A leucine flanked by glycines sits in a loop of small ribosomal subunit protein uS8 from Gammaproteobacteria, at a site that also presents several aromatic rings and lysines. This protein was the target for a 78-residue, four-helix minibinder.

Target sequence: MSMQDPISDMISRVKNAQSRGHKEVLFNSSKIKLGICKVLESKGYIKQVEVIGEKPKEEIKVILKYFEDAPVIKEFNRASKPGLRKYFSFDQIPLVKGGLGTAIMTTSKGIISSDQAKKEKLGGELICTVF

Starting binder: GELSPEEIIRRFRKAVKRIAKGEPEPALQTAARLSVLAARSGEVAEERREIMRELPPDSEGRDRFRELLWRQYEKEYQ

A model of the two together, with the target as the first chain:
Amino acid sequence: MSMQDPISDMISRVKNAQSRGHKEVLFNSSKIKLGICKVLESKGYIKQVEVIGEKPKEEIKVILKYFEDAPVIKEFNRASKPGLRKYFSFDQIPLVKGGLGTAIMTTSKGIISSDQAKKEKLGGELICTVF
Amino acid sequence: GELSPEEIIRRFRKAVKRIAKGEPEPALQTAARLSVLAARSGEVAEERREIMRELPPDSEGRDRFRELLWRQYEKEYQ
């Protein structure tokens, strides 16, 4: 997987694991990856996230969520890329599926959902979207 | 013809309250449909979000609602 975009790599690993019905998925830890996963957990897209191991070998373990044998995550897409960053003010953050999904943002206060960013009036970079 | 955004929200709140009382599949289906209509309106996005916070904590019911929401979204945008 491309080392130029670790977030795209994480997204691919999650989607592949879900398509195969796996209970969990592991990947190398980073602050951004963990932040994204915590938003997924708080929004109910994954069952649980935890960090395992010790530095420098820390990994993130995500417990995937299914309902009636179908993945709970229906779409999980990279938005901002190293070569094409996408920044928005809090009132211009794009809606995911008309507001039914969630955009995940990097802001001055960390990695948060678009709902939280709008509430706190924080702009930032649109990392990815989930539905 | 079409329901006004205000009427959509009123009915959506009522459906969510039925779900909270343990009403089964019909209330979930109604809530999913009205949630998609509210999202398409755009005028009541904050009201829709407020109502969504009132959905019951039952993990299975919320997962079922998410699945119905997705299916309804597919219908509206197919």
């Amino acid at each position: 997987m491309s080392m130029q975009d670790p977030i795209s790599d994480m997204i691919s690993r999650v989607k592949n694991a879900q398509s195969r019905g796996h209970k969990e998925v592991l990947f190398n830890s980073s602050k951004i990856k963990l932040g994204i996963c915590k938003v997924l957990e708080s929004k109910g897209y994954i069952k649980q996230v935890e960090v395992i191991g010790e530095k420098p070998k820390e990994e993130i373990k995500v417990i995937l969520k299914y309902f009636e044998d179908a993945p709970v995550i229906k779409e999980f897409n990279r938005a901002s890329k190293p070569g094409l960053r996408k920044y928005f003010s809090f009132d211009q953050i794009p809606l995911v599926k008309g507001g039914l999904g969630t955009a995940i943002m990097t802001t001055s206060k960390g990695i948060i959902s678009s709902d939280q960013a709008k509430k706190e009036k924080l702009g930032g970079e649109l990392i990815c979207t989930v539905f | 013809g079409e329901l006004s955004p205000e009427e959509i929200i009123r009915r959506f709140r009522k459906a969510v309250k039925r779900i909270a009382k343990g009403e089964p599949e019909p209330a979930l289906q109604t809530a999913a449909r009205l949630s998609v209509l509210a999202a398409r309106s755009g005028e009541v996005a904050e009201e829709r979000r407020e109502i969504m916070r009132e959905l019951p904590p039952d993990s299975e019911g919320r997962d079922r609602f998410r699945e119905l929401l997705w299916r309804q979204y597919e219908k509206e945008y197919q």

Nothing was measured; every structure and outcome here came from a predictive model.

At the start, binder Ala39, Arg48 and Leu69 gathered around that leucine, target Leu100, and helix 4 supplied most of the remaining interface. Each step mutated the parent sequence, meaning the best design so far, and only mutations that improved on it were carried forward.

## Step 1: R11L/Y77F

The mutation pair R11L/Y77F was predicted to outperform the starting binder and became the parent sequence. Neither position 11 in helix 1 nor position 77 in helix 4 touched the target consistently, before or after. Elsewhere, binder Ala45 settled against target Leu95 and binder Pro57 against target Lys43, while binder Arg53 approached the similarly charged target Lys119. Any benefit was probably indirect.

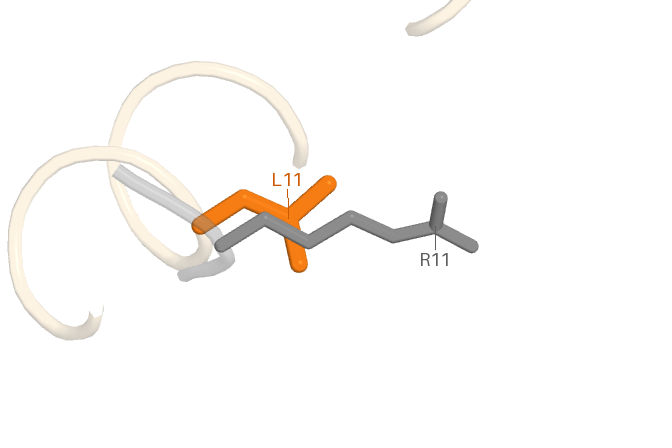
R11L, with no target residue near enough to draw; close-ups show old side chains in gray, new ones in orange and target residues in blue. The close-ups each come from a single predicted structure, whose polar contacts are dashed; a bond that most other predictions lack is treated as absent in the text.

## Step 2: D63S

In the D63S variant, the binder's predicted hold on the target was far weaker. Binder Asp63, in helix 4, had formed a salt bridge with target Lys65 and rested against target Phe67. With serine there, the model could not place the binder reliably, plausibly because a short, neutral side chain cannot replace the charge pair.

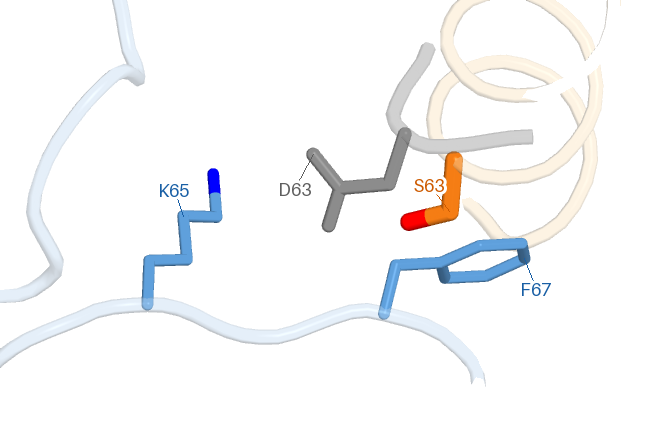
D63S laid onto the parent's pose, beside target Lys65 and Phe67.

## Step 3: E60K/E67K

E60K/E67K versus the parent sequence gave a large predicted binding advantage to the parent. Binder Glu60, in a loop, had only grazed target Phe67, whereas Glu67 in helix 4 lay against that ring and paired with target Lys74. The variant had no dependable binding mode. Repulsion between the new Lys67 and target Lys74 was a likely cause, though neither mutation was tried alone.

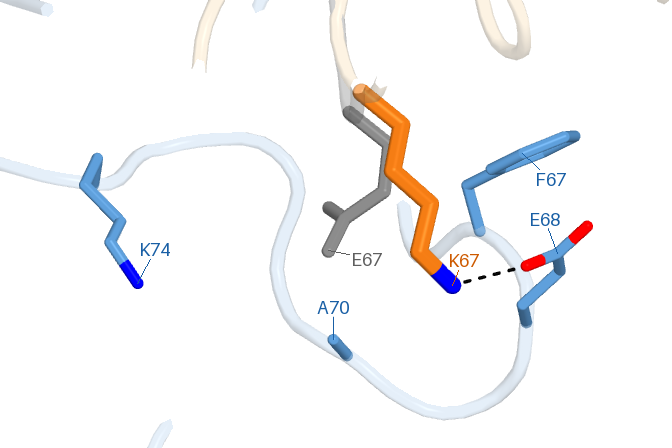
E67K with target Phe67, Glu68, Ala70 and Lys74.

## Step 4: D63F

From what the model said, D63F likely diminished binding greatly, and no convincing complex emerged. A phenylalanine might in principle stack on target Phe67, but it cannot keep the aspartate's salt bridge to target Lys65. Together with the serine result, this suggested that charge mattered more here than hydrophobic surface.

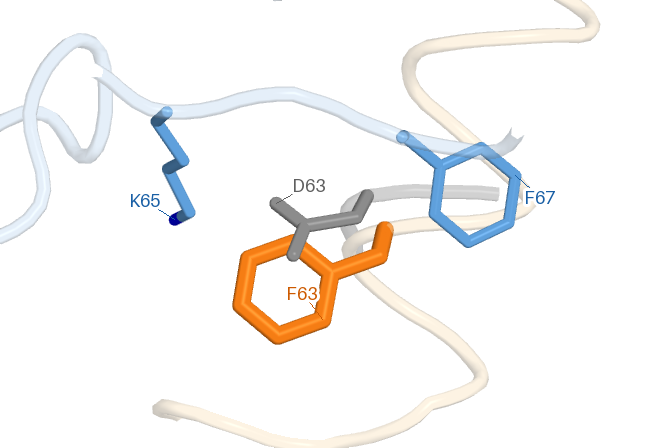
D63F superimposed on the parent's pose, with target Lys65 and Phe67.

## Step 5: R49T/R64A

The pair R49T/R64A was predicted to underperform the parent sequence by a wide margin. Binder Arg49, in helix 3, had hydrogen-bonded to the backbone of target Gly99 and Gly101 and touched target Asp115. Binder Arg64, in helix 4, had leaned on target Phe67. The variant's placement was uncertain. Threonine was probably too short to reach the glycine loop, but losing Arg64 may also have contributed.

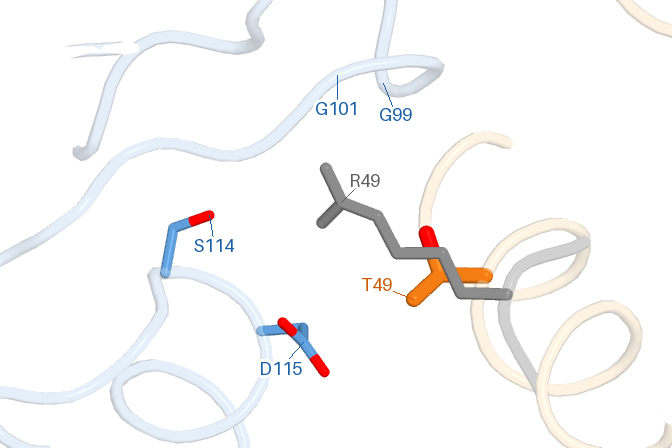
R49T with target Gly99, Gly101, Ser114 and Asp115.

## Step 6: Y73I

With Y73I, the binder's modelled grip on the target was much weaker. Tyr73, in binder helix 4, had hydrogen-bonded to target Lys97 and nestled against both that lysine and target Phe131. Isoleucine is hydrophobic too, but it lacks the hydroxyl and the flat ring, which may explain why the model found no settled arrangement.

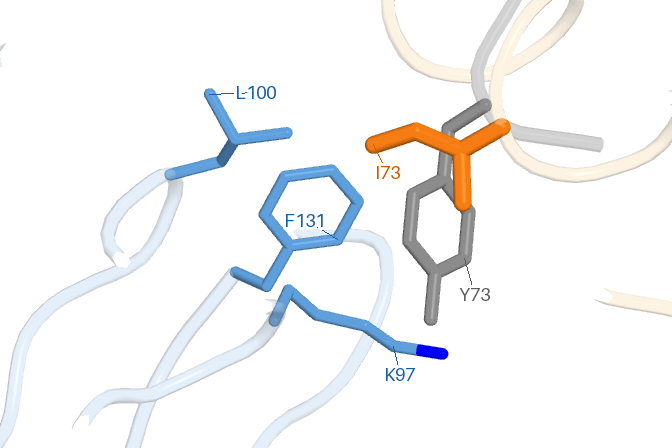
Y73I with target Lys97, Leu100 and Phe131.

## Step 7: G42S/R49E/R53F

Between G42S/R49E/R53F and the parent sequence, the computed binding advantage went to the parent. Binder Gly42, in a loop, had brushed target Leu95. In helix 3, Arg49 had bonded to the target's glycine loop, and Arg53 had paired with target Asp115 while lying near target Lys119. The variant could not be positioned with confidence. Removing both arginines and putting an acid near Asp115 may have spoiled the charge match.

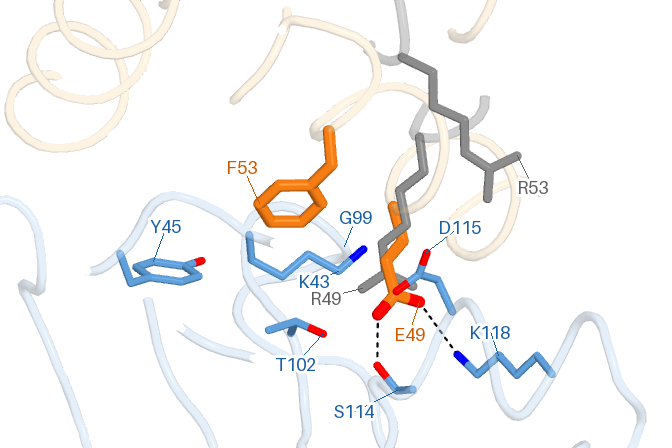
R49E and R53F amid target residues including Lys43, Gly99, Asp115 and Lys118.

## Step 8: P57M/D63E/Y73K

According to the model, P57M/D63E/Y73K likely reduced binding sharply, leaving no trustworthy pose. Binder Pro57, in a loop, had touched target Lys43 and made a backbone hydrogen bond to target Lys65. Glutamate kept the charge of Asp63 but lengthened its reach, while Y73K replaced a ring with a positive charge beside target Lys97. Any of the three could have been responsible.

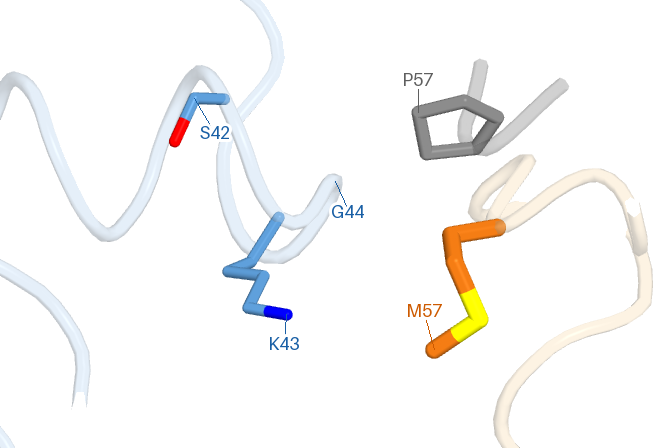
P57M with target Ser42, Lys43 and Gly44.

## Step 9: R62F

R62F was predicted to outperform the parent sequence by far and was carried forward. Binder Arg62, in helix 4, had made no lasting target contact, and the phenylalanine only skimmed target Lys43. Binder Arg66 now lay against target Tyr45 and was no longer close to the positive target Lys65, although the Arg53 salt bridge and the Pro57 backbone bond disappeared. Shedding a positive charge near a lysine-rich surface, or reseating Arg66, may have mattered more than the ring's own contact.

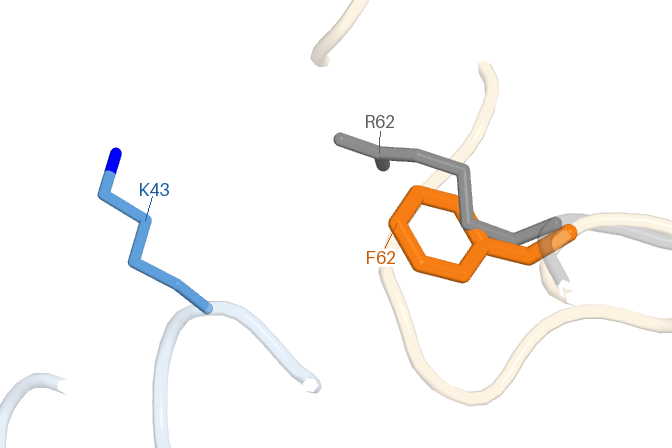
R62F beside target Lys43.

## Step 10: R66L/L69I

In the R66L/L69I variant, the expected hold on the target was far weaker. In binder helix 4, Arg66 had hydrogen-bonded to the backbone of target Lys43 and Gly44 while lying on target Tyr45, and Leu69 had met target Leu100. No reliable complex remained. A leucine side chain cannot donate those bonds, and branching at position 69 may have disturbed the fit as well.

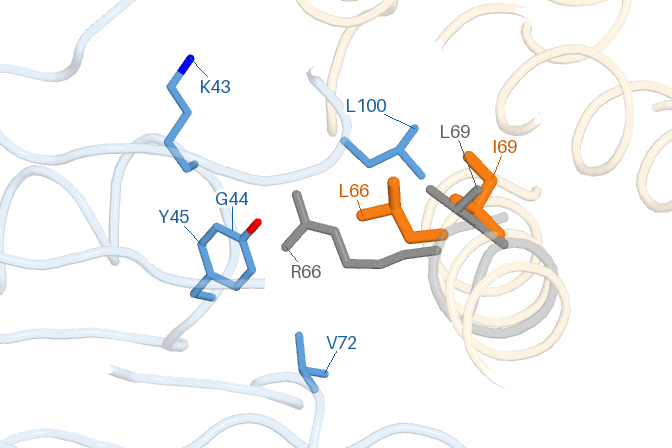
R66L/L69I laid onto the parent's pose, with target Lys43, Gly44, Tyr45, Val72 and Leu100.

## Step 11: R66N/W70F

R66N/W70F versus the parent sequence came out heavily in the parent's favor for predicted binding. Binder Trp70, in helix 4, had covered target Lys74 and Phe131, and phenylalanine offers a smaller face. Asparagine is polar but probably could not reach the backbone that Arg66 had bound. The binder's position became uncertain, and the two effects could not be separated.

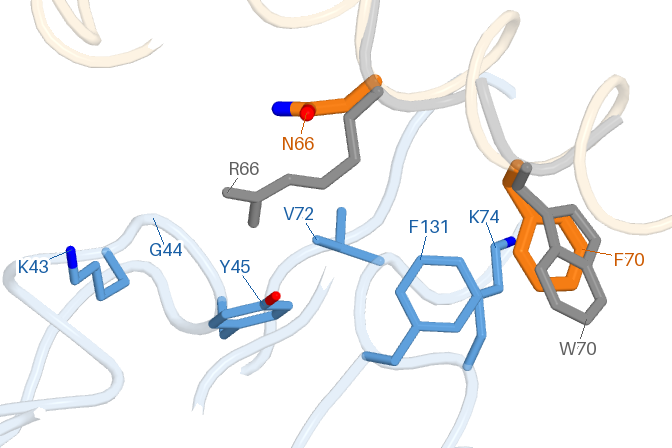
R66N/W70F overlaid on the parent's pose, with target residues including Gly44, Tyr45, Lys74 and Phe131.

## Step 12: D63A

The model indicated that D63A likely diminished binding severely, with no well-defined complex. Alanine suits a helix, so the likelier cause was losing the aspartate's salt bridge to target Lys65 and its contact with target Phe67. Polar, aromatic and small nonpolar replacements had now all fared badly, and all lacked the negative charge.

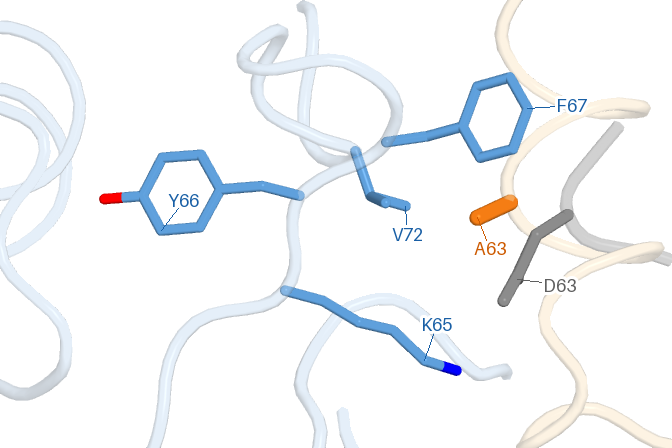
D63A with target Lys65, Tyr66, Phe67 and Val72.

## Step 13: P24D/P26A/K75R

The set P24D/P26A/K75R outperformed the parent sequence in the prediction and replaced it. These binder positions lay in a loop, helix 2 and helix 4, respectively, and none engaged the target steadily in either design. Removing prolines may have eased the binder's own fold, but the contacts did not explain the gain.

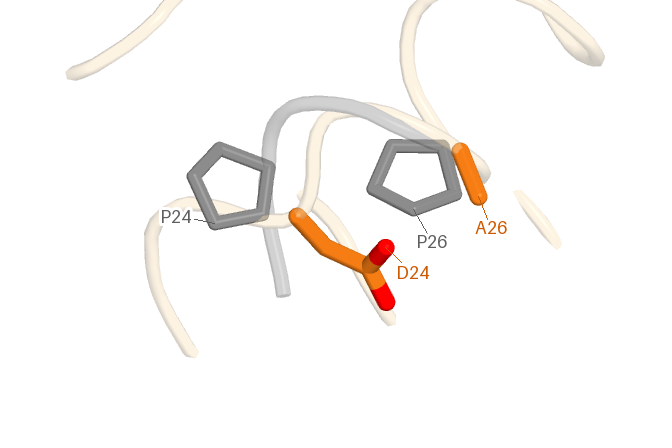
P24D and P26A, with no target residue close enough to show.

## Step 14: G42P/R48L/E54L

With G42P/R48L/E54L, the binder's computed hold was much weaker. The new loop proline pressed on target Leu95, which glycine had only brushed. In helix 3, Leu48 lost the arginine's light contact with target Gly99 and Leu100, and position 54 stayed out of the interface. Binder Ala45, Arg49 and Pro57 lost their packing against target Leu95, Asp115 and Lys43, respectively. New contacts, including binder Tyr73 on target Leu100, apparently did not compensate.

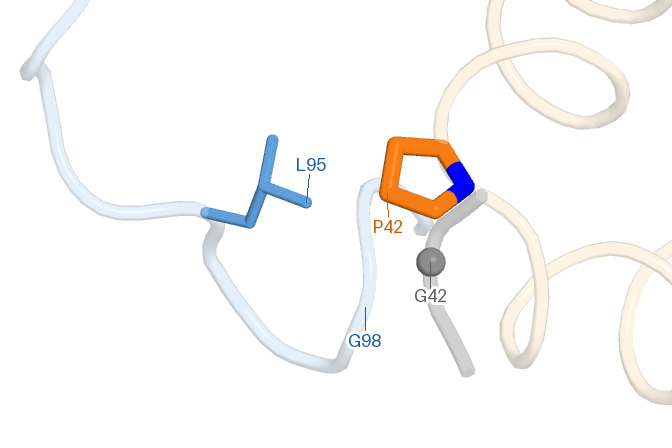
G42P with target Leu95 and Gly98.

## Step 15: A20L/S41H

Comparing A20L/S41H with the parent sequence, the predicted advantage lay with the parent. Position 20 in binder helix 1 and position 41 in helix 2 had no persistent target contact before or after. Binder Arg53 even regained its salt bridge with target Asp115, so the contacts left the decline unexplained.

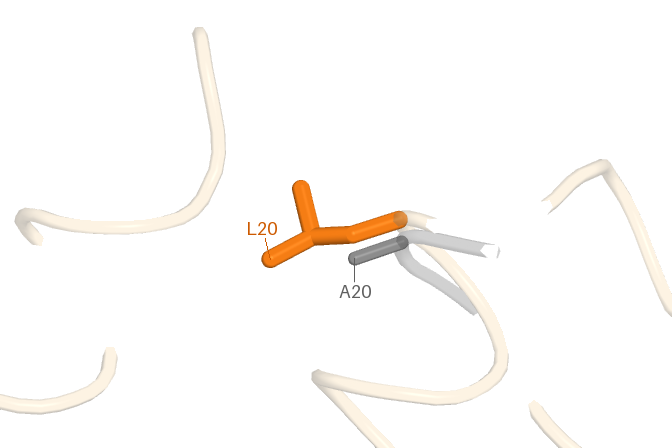
A20L, with no target residue within drawing range.

## Step 16: R48L

Going by the model, R48L likely weakened binding substantially. As in step 14, the faint contact with target Gly99 and Leu100 vanished, binder Ala45 left target Leu95, and binder Pro57 came off target Lys43, here also leaving Gly44. Polar contacts to target Asp115 and Lys65 returned without rescuing the design. R48L alone thus sufficed for a large loss, perhaps because the arginine helped to position helix 3.

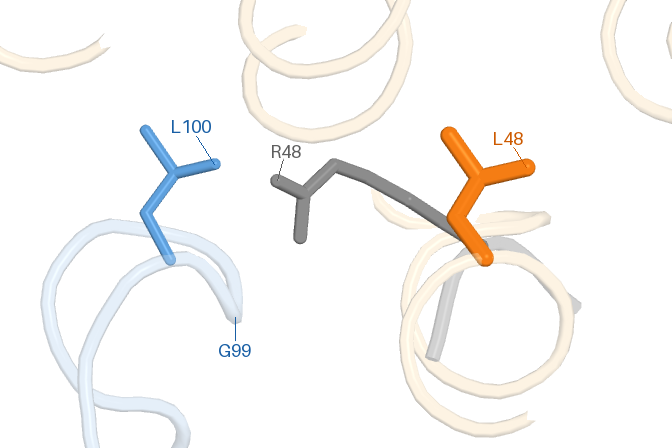
R48L with target Gly99 and Leu100.

## Step 17: S35A

S35A was predicted to underperform the parent sequence. Serine and alanine at this helix 2 position both made only glancing contact with target Leu100. Binder Arg48 gained a hydrogen bond to the backbone of target Gly99, while binder Tyr73 lost its bond to target Lys97, an exchange that may have been unfavorable.

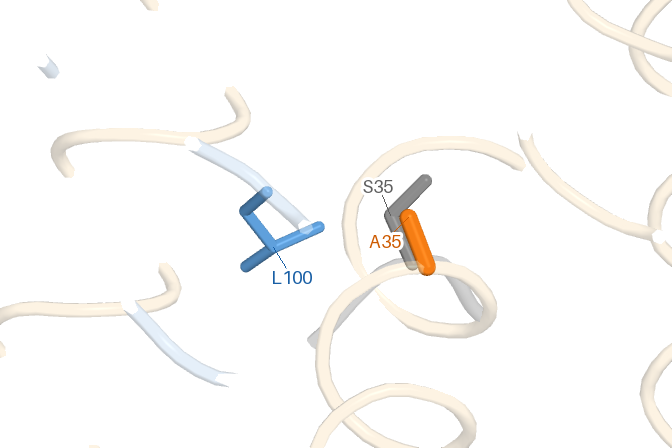
S35A beside target Leu100.

## Step 18: R66M

In the R66M variant, the modelled hold on the target was far weaker, and the binder had no clear placement. In this parent, binder Arg66 had both rested on target Tyr45 and hydrogen-bonded to it. Methionine retains a long, flexible chain, so the missing guanidinium group was the probable cause, consistent with the leucine and asparagine variants.

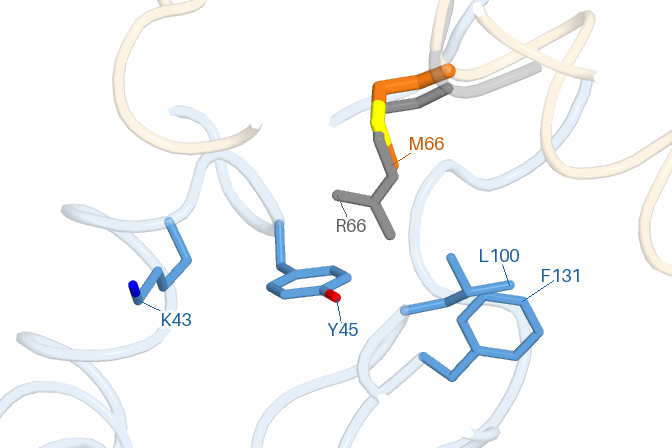
R66M laid onto the parent's pose, with target Lys43, Tyr45, Leu100 and Phe131.

## The resulting design

The best design came from step 13 and carried R11L/P24D/P26A/R62F/K75R/Y77F. It was predicted to be far better than the start, with a confidently modelled interface.

Final binder: GELSPEEIIRLFRKAVKRIAKGEDEAALQTAARLSVLAARSGEVAEERREIMRELPPDSEGFDRFRELLWRQYEREFQ

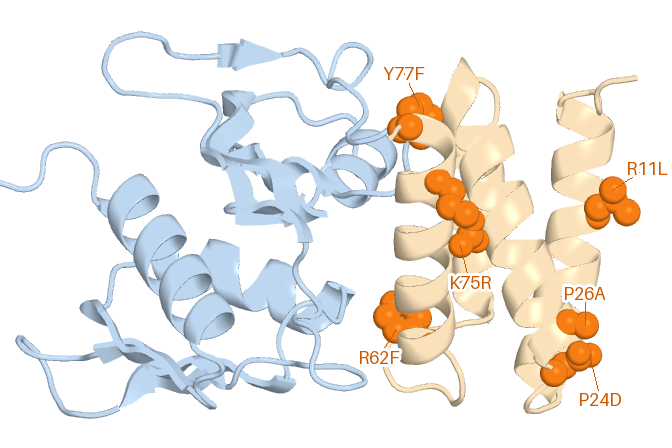
The final complex, with the target in pale blue, the binder in pale orange and side chains that differ from the start as orange spheres.

## What the target wanted

The predictions favored a helix 4 that matched the target's lysines and rings. Single mutations gave the clearest support to aspartate at binder position 63 for target Lys65, arginine at 66 for target Tyr45, and tyrosine at 73 for target Lys97 and Phe131. Combined mutations suggested, less firmly, keeping binder Glu67 for target Lys74, Leu69 for target Leu100, and Trp70 for target Lys74 and Phe131.

On helix 3, the predictions favored arginines facing the target's glycine loop: Arg48 despite its light contact, and probably Arg49 for its hydrogen bonds to the backbone.

The changes to avoid were neutralizing or reversing these charges and shrinking these rings. Predicted gains came instead from positions with little or no target contact, most of all from replacing arginine with phenylalanine at binder position 62, on the rim beside target Lys43.